The binder covered a surface of the ribonuclease P protein component from a Planctomycetales bacterium where helices and loops border a β-sheet, and where aromatic and aliphatic side chains lie among many arginines and lysines. All structures and binding effects here were computed, not measured, and may be mistaken.

Target sequence: MVEESVLPADDESLPKTHRLRSRAEFQRVFKAKTSAADPTLIVYGLPNNLGHSRLGLVVSRKVGKAVVRNRWKRLLREAFRRQRAEIPPGIDYVVLPRAGVKPLWSNVAKSLQQLTRRVARKTRSPR

Starting binder: QENEEEYIPIEVFVKEDDAYLPAKIRKNEDGSVSIRVEYDGKTFVFEIGEEGDMEVDLPEDSDEDLEAFMRIMGGVLAAAEAYLEEEDQ

The predicted pose of the binder on its target:
Amino acid sequence: MVEESVLPADDESLPKTHRLRSRAEFQRVFKAKTSAADPTLIVYGLPNNLGHSRLGLVVSRKVGKAVVRNRWKRLLREAFRRQRAEIPPGIDYVVLPRAGVKPLWSNVAKSLQQLTRRVARKTRSPR
Amino acid sequence: QENEEEYIPIEVFVKEDDAYLPAKIRKNEDGSVSIRVEYDGKTFVFEIGEEGDMEVDLPEDSDEDLEAFMRIMGGVLAAAEAYLEEEDQ
């Protein structure tokens, strides 16, 4: 039984088992062309056969200088990790922050939850 | 000081176009890999970290650049993986 739905190692970073890292993984998600967007993020998704969801990140240099881009990566990974119970499981997600938006926790957290739910619905009832 | 002499020319395969694109690749001192790809008359720059995370330079923030990125990204990641495997030999 998993207390709080958490593995024993609860740390500050998203574990590697929850990240997309290979060309094939990213490419499969993009080929599915299932996405949702708002002014803050674009989210793509593809069902996987794992017991959990995974996150891939693509950050444009237009979102800011290196320190801002690193903040986006850290913020998105943390939002994914902390909101695991609200993010639909069993899906590989690729997330892109949009240019012209500041990396604020409250905006990112809400956008990520809403967009992953929209993508998940599309994968279960494709149109 | 960093110029074309530090980059190695490569080709990036775009499956959707069944075509190879001219590109160049370099391993940076921090372990990341830089790839510059010529596509659709534009230069796309990819920085791929040791953990697989990616930064891109989209010439314009347009739907066309996002589409181009999606079409070439698979080949870029494959080239980066192949380059890093050679370093490990």
């Amino acid at each position: 039984m998993v207390e709080e739905s958490v593995l024993p190692a609860d740390d500050e970073s998203l574990p590697k088992t929850h990240r997309l890292r290979s060309r094939a993984e990213f490419q499969r998600v993009f080929k599915a062309k299932t996405s949702a967007a708002d002014p803050t993020l674009i989210v793509y998704g593809l069902p996987n056969n794992l017991g959990h969801s995974r996150l891939g990140l693509v950050v444009s240099r237009k979102v800011g200088k290196a320190v801002v881009r690193n903040r986006w990566k850290r913020l998105l990974r943390e939002a994914f990790r902390r909101q695991r119970a609200e993010i639909p499981p069993g899906i590989d997600y690729v997330v892109l922050p949009r240019a012209g938006v500041k990396p604020l926790w409250s905006n990112v957290a809400k956008s990520l939850q809403q967009l992953t739910r929209r993508v998940a619905r599309k994968t279960r009832s494709p149109r | 000081q960093e110029n074309e002499e530090e980059y190695i020319p490569i080709e990036v395969f775009v499956k959707e176009d069944d075509a190879y694109l001219p590109a160049k690749i370099r391993k940076n001192e921090d372990g990341s890999v830089s790839i510059r790809v010529e596509y659709d008359g534009k230069t796309f720059v990819f920085e791929i970290g040791e953990e697989g995370d990616m930064e891109v330079d989209l010439p314009e923030d347009s739907d066309e650049d996002l589409e181009a990125f999606m079409r070439i990204m698979g080949g870029v990641l494959a080239a980066a993986e192949a380059y890093l495997e050679e370093e490990d030999q």

Each mutant was compared with the template, the best design up to that point. Its substitutions, always in the binder, were carried forward only if it improved on that template.

## Mutant 1

M54->Y + L77->I was predicted to bind more weakly than the starting design. In the binder, loop residue M54 had formed a backbone hydrogen bond with target V59, and helical L77 had rested against target R23 and F26. The mutant could not be placed reliably, so its new contacts were unknown.

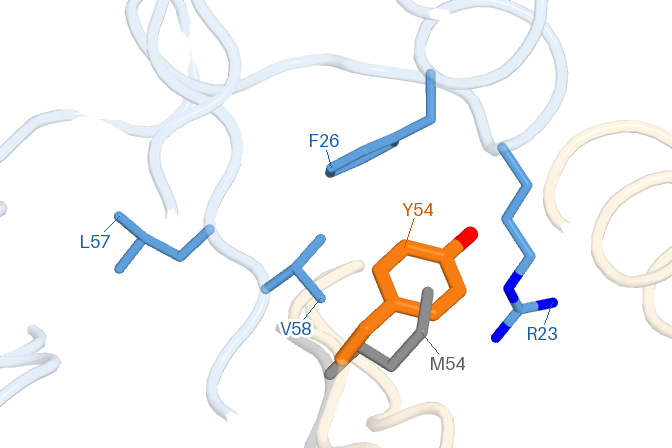
M54->Y near target R23, F26, L57 and V58, with the old side chain gray, the new one orange and target residues blue. The close-ups each come from a single predicted structure, whose polar contacts are dashed; the description keeps to bonds found in a majority of the models.

## Mutant 2

E55->Y + F69->W was predicted to weaken binding. On a binder strand, E55 had formed salt bridges with target R69 and K73, while helical F69 had lain against target F30 and V58. Lost charge or added bulk may have mattered, but no dependable model of the complex emerged.

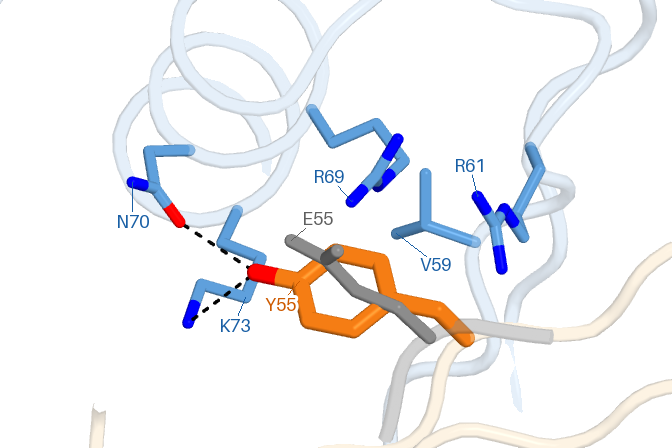
E55->Y near target V59, R61, R69 and K73.

## Mutant 3

With E51->L + F69->I, the binder was predicted to bind more weakly. Its loop residue E51 had only grazed target K16, R19 and R21. The pair removed an acid near these bases and the ring beside target F30, but the resulting pose was too uncertain to interpret.

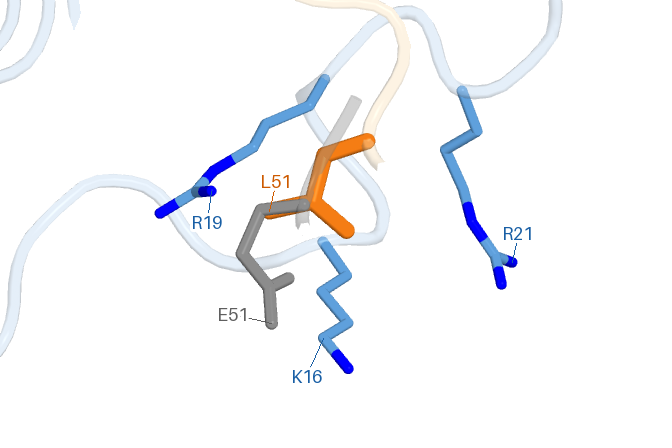
E51->L near target K16, R19 and R21.

## Mutant 4

M54->Y + D61->W + F69->M was also predicted to weaken binding. Binder loop residue D61 had touched target K62, a more natural neighbor for an acid than for tryptophan. With no trustworthy pose, the loss could not be traced to any one substitution.

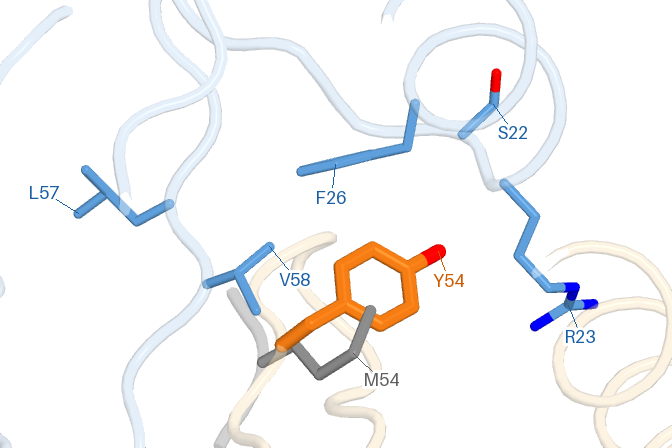
M54->Y near target R23, F26, L57 and V58.

## Mutant 5

D53->Q + E55->L was predicted to bind more weakly. Binder loop residue D53 had paired with target K73 and R77, and E55 with target R69 and K73. Neutral replacements cannot form those salt bridges, a plausible cause, although the mutant's placement was unresolved.

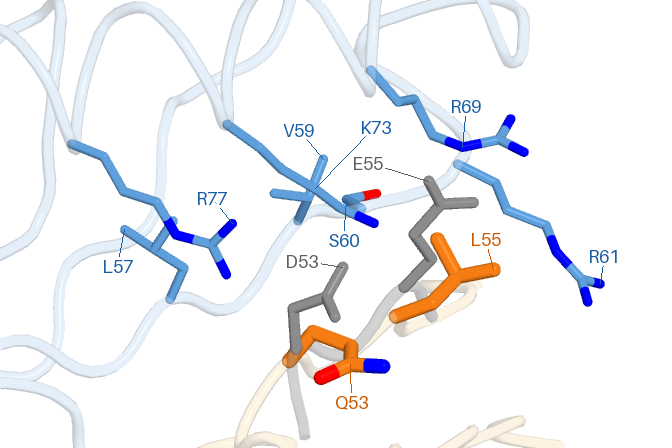
D53->Q and E55->L near target R69, K73 and R77.

## Mutant 6

M54->P + G74->V + E87->L was predicted to strengthen binding, and became the template. Binder P54 gave up the backbone hydrogen bond with target V59, as proline has no amide hydrogen, but nestled against target F26 and V58. In the binder helix, G74 had scarcely reached target R23 and Q27, whereas V74 met target F30 and K31 and formed a backbone hydrogen bond to Q27. Position 87 made no lasting contact either way.

Elsewhere, binder E16 gained a salt bridge with target K33, and binder I48 and G49 engaged target R23, while binder E55 and M70 lost some packing. Better nonpolar coverage probably helped, though no substitution was tested alone.

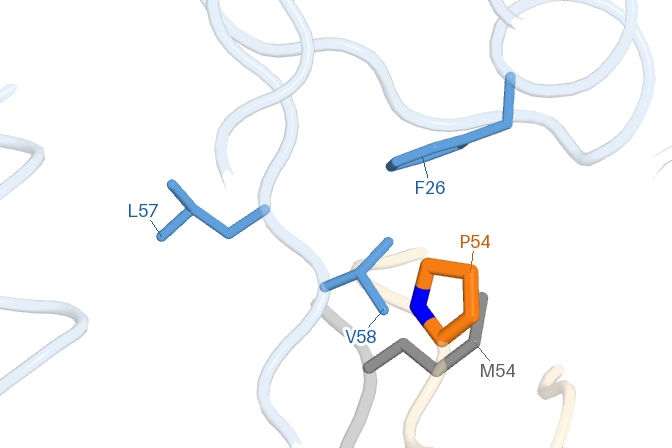
M54->P near target F26, L57 and V58.

## Mutant 7

M70->P alone was predicted to bind much more tightly, and was carried forward. Both side chains at this helical position leaned on target Y44, and binder D57 gained a salt bridge with target K62. The local contacts did not explain so large a gain. Proline, often tolerated near the start of a helix, may have steadied the backbone there.

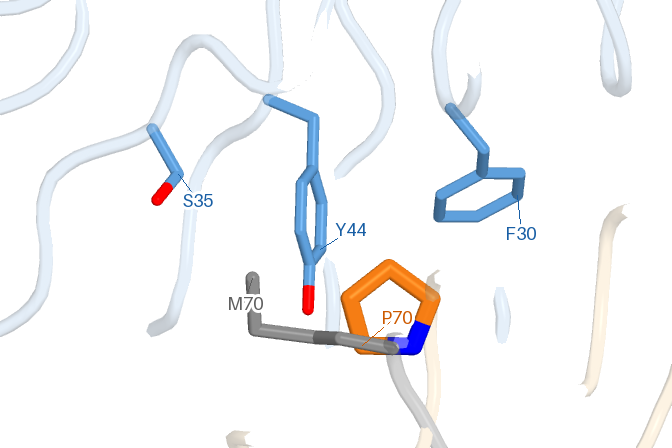
M70->P near target F30, S35 and Y44.

## Mutant 8

E51->K + V56->I + L84->Q was predicted to weaken binding greatly. Binder E51 now had a salt bridge with target R21, which the like-charged lysine lost, and the neighboring backbone bond from binder G52 to R21 went too. On the binder strand, I56 kept target V58, lost S60 and moved its backbone bond from R61 to V59. Helical position 84 remained peripheral. Disruption of both loop and strand probably contributed.

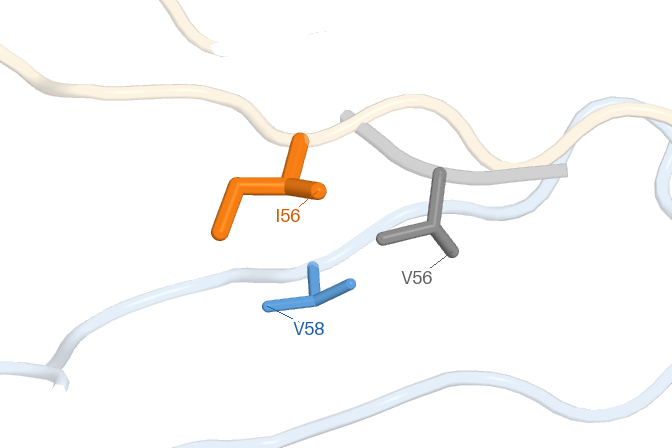
V56->I near target V58, with the old binder superimposed on the new pose.

## Mutant 9

For E51->R + E55->V + L77->D, much weaker binding was predicted. Binder R51 only brushed target R21, and V55 touched target R61 instead of pairing with R69 and K73. Binder D77 stayed against target R23 and Q27 but lost F26, whose ring suits leucine better than a carboxylate. Several backbone contacts also vanished, so the damage was probably shared.

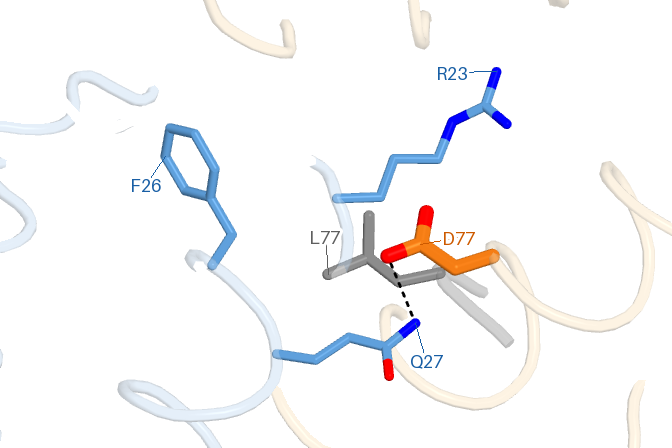
L77->D near target R23, F26 and Q27.

## Mutant 10

E55->N + F69->V + P70->F was predicted to bind far more weakly. Binder N55 lost the salt bridges to target R69 and K73. Binder F69 had spanned target F30, Y44, V58 and L96, but the short valine held none of them. Although binder F70 reached both target F30 and Y44, this evidently did not compensate.

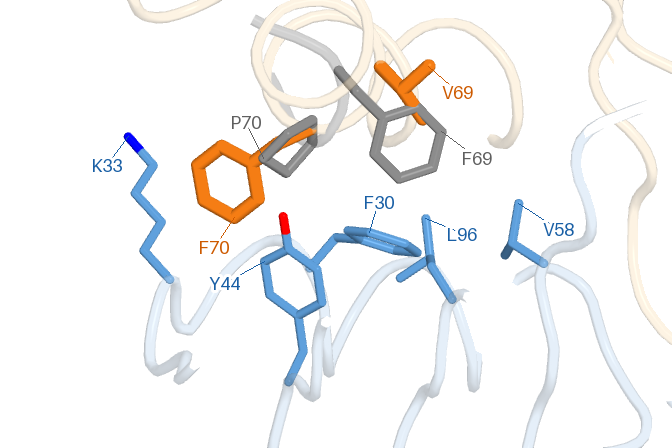
F69->V and P70->F near target F30, Y44, V58 and L96.

## Mutant 11

P54->M + D61->M + V74->G was predicted to weaken binding sharply. Binder M54 kept target F26 and V58 and added backbone bonds with L57 and V59. However, binder M61 lost the aspartate's salt bridge to target R98 and its hold on A99, while G74, lacking a side chain, hardly reached target Q27 and F30. These losses seemed to outweigh the added hydrogen bonds.

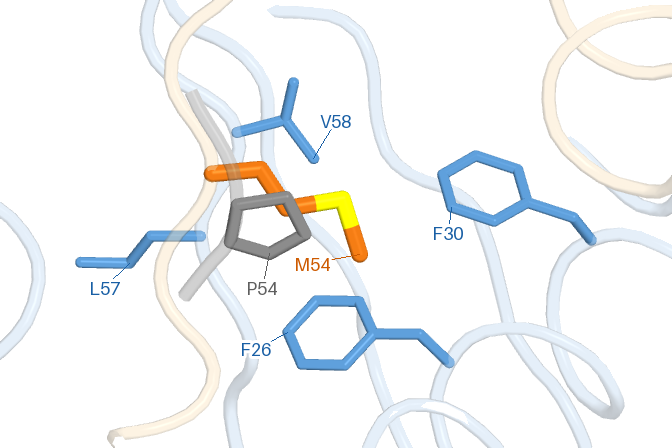
P54->M near target F26, F30, L57 and V58.

## Mutant 12

G49->P + F69->M was predicted to bind more tightly, and became the template. In a binder loop, P49 lost the glycine's backbone bond to target R23. Binder M69 retained target F30 but not Y44, V58 or L96, and binder D61 lost its packing on target A99. The contacts therefore did not account for the gain; a stiffer loop or a more adaptable methionine was a possible reason.

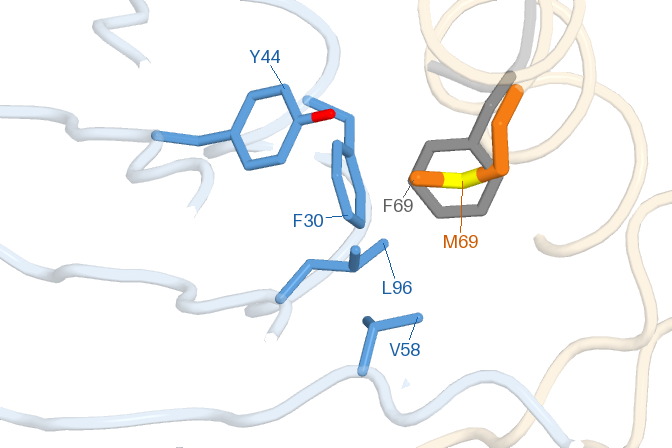
F69->M near target F30, Y44, V58 and L96.

## Mutant 13

G52->E + L66->V was predicted to weaken binding markedly. Binder E52 lost the backbone hydrogen bond with target R21, while helical V66 still touched target I42, as leucine had. The loop may have needed glycine's conformational freedom, although valine's poorer fit to a helix could also have mattered.

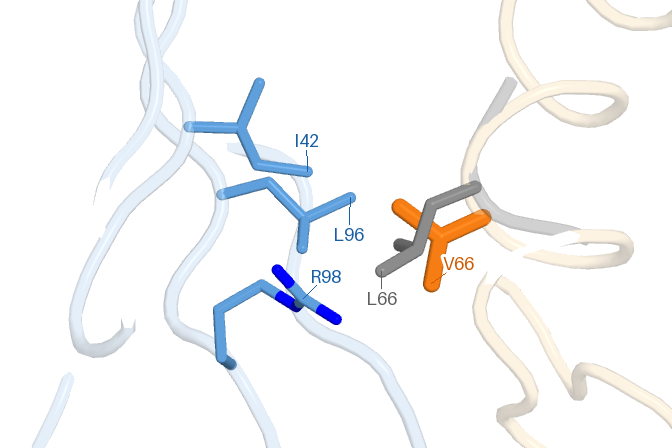
L66->V near target I42, L96 and R98.

## Mutant 14

E51->D + V74->G was predicted to bind much more weakly. Binder D51 preserved the salt bridge with target R21. Binder G74 kept the backbone bond to target Q27 but lost valine's packing against Q27, F30 and K31. This pointed to the missing valine, as in mutant 11, though the shorter acid could not be excluded.

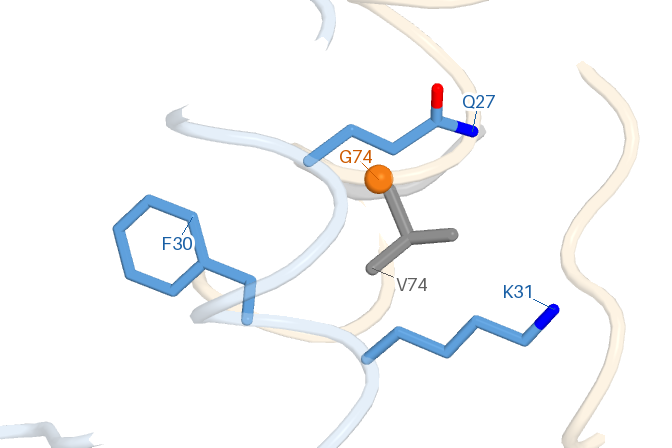
V74->G near target Q27, F30 and K31.

## Mutant 15

E81->Q was predicted to leave binding essentially unchanged, and was not kept. At this position in the binder helix, a salt bridge with target R23 became a hydrogen bond, suggesting that a neutral polar partner was enough.

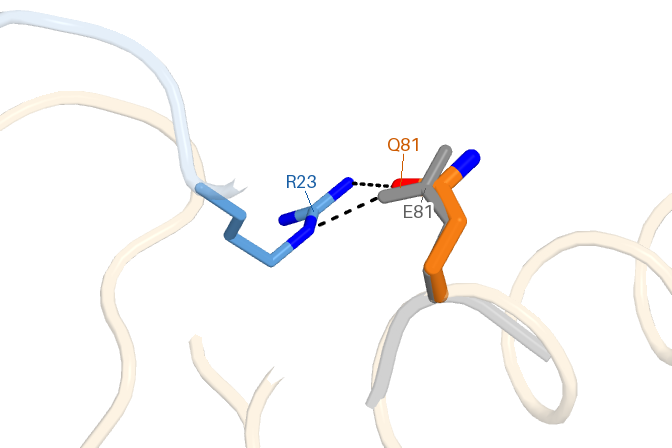
E81->Q near target R23.

## Mutant 16

I48->Y + E51->Q + M69->I was predicted to weaken binding substantially. On a binder strand, Y48 touched target R23 as isoleucine had. Binder Q51 lost the salt bridge with target R21, and I69 shifted from target F30 to Y44. Binder E47 and D57 also lost packing on target R61, and D57 its pairing with K62, so no single cause stood out.

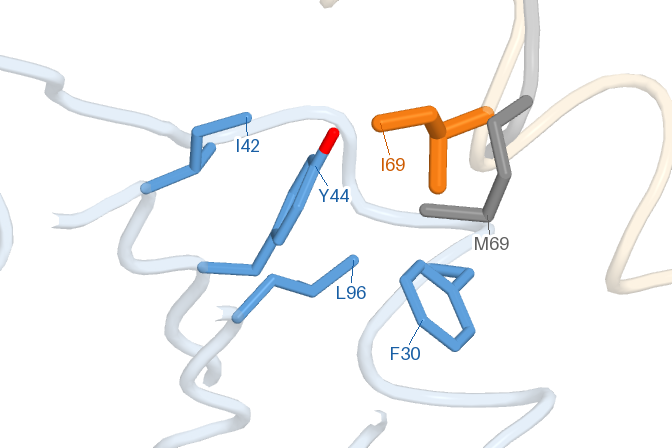
M69->I near target F30, I42, Y44 and L96.

## What the target wanted

The best design overall was mutant 12, which was predicted to bind much more tightly than the start and had a confidently modelled interface. It carried G49->P + M54->P + F69->M + P70->F's reverse residue, proline (M70->P) + G74->V + E87->L.

Final binder: QENEEEYIPIEVFVKEDDAYLPAKIRKNEDGSVSIRVEYDGKTFVFEIPEEGDPEVDLPEDSDEDLEAMPRIMVGVLAAAEAYLEELDQ

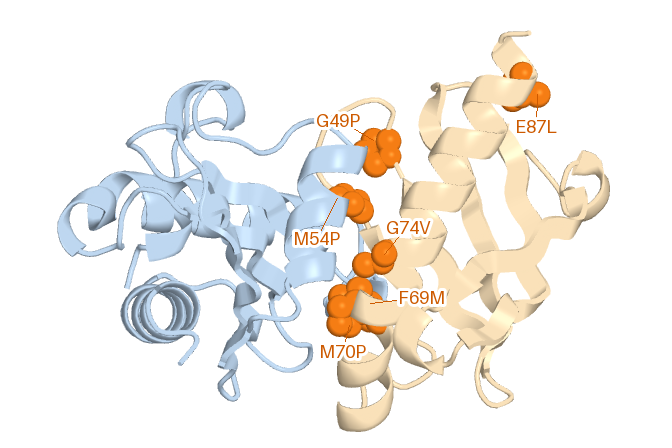
The final complex, with the target pale blue, the binder pale orange and side chains that differ from the start as orange spheres.

The predictions favored a nonpolar center. Binder P54, V56, M69, P70, M73, V74 and L77 covered target F26, F30, Y44 and V58, with binder L66 against target I42. Proline at 70 had the clearest support, having been tested alone, and valine at 74 was consistently preferred to glycine.

Around that center, the predictions favored acids facing the target's bases: binder E51 with target R21, D53 with R77, E55 with R69 and K73, and D57 with K62. Glutamine served about as well as glutamate at binder position 81. Backbone hydrogen bonds from binder G52 to target R21, and from binder V56 to target V59 and R61, completed the interface.

The changes to avoid, by these predictions, were removing or reversing the charge at binder 51, neutralizing 55, replacing G52, putting valine or isoleucine at 69, stripping the side chain from 74 and placing an acid at 77. Each was tested only alongside other substitutions, so these cautions remained inferences.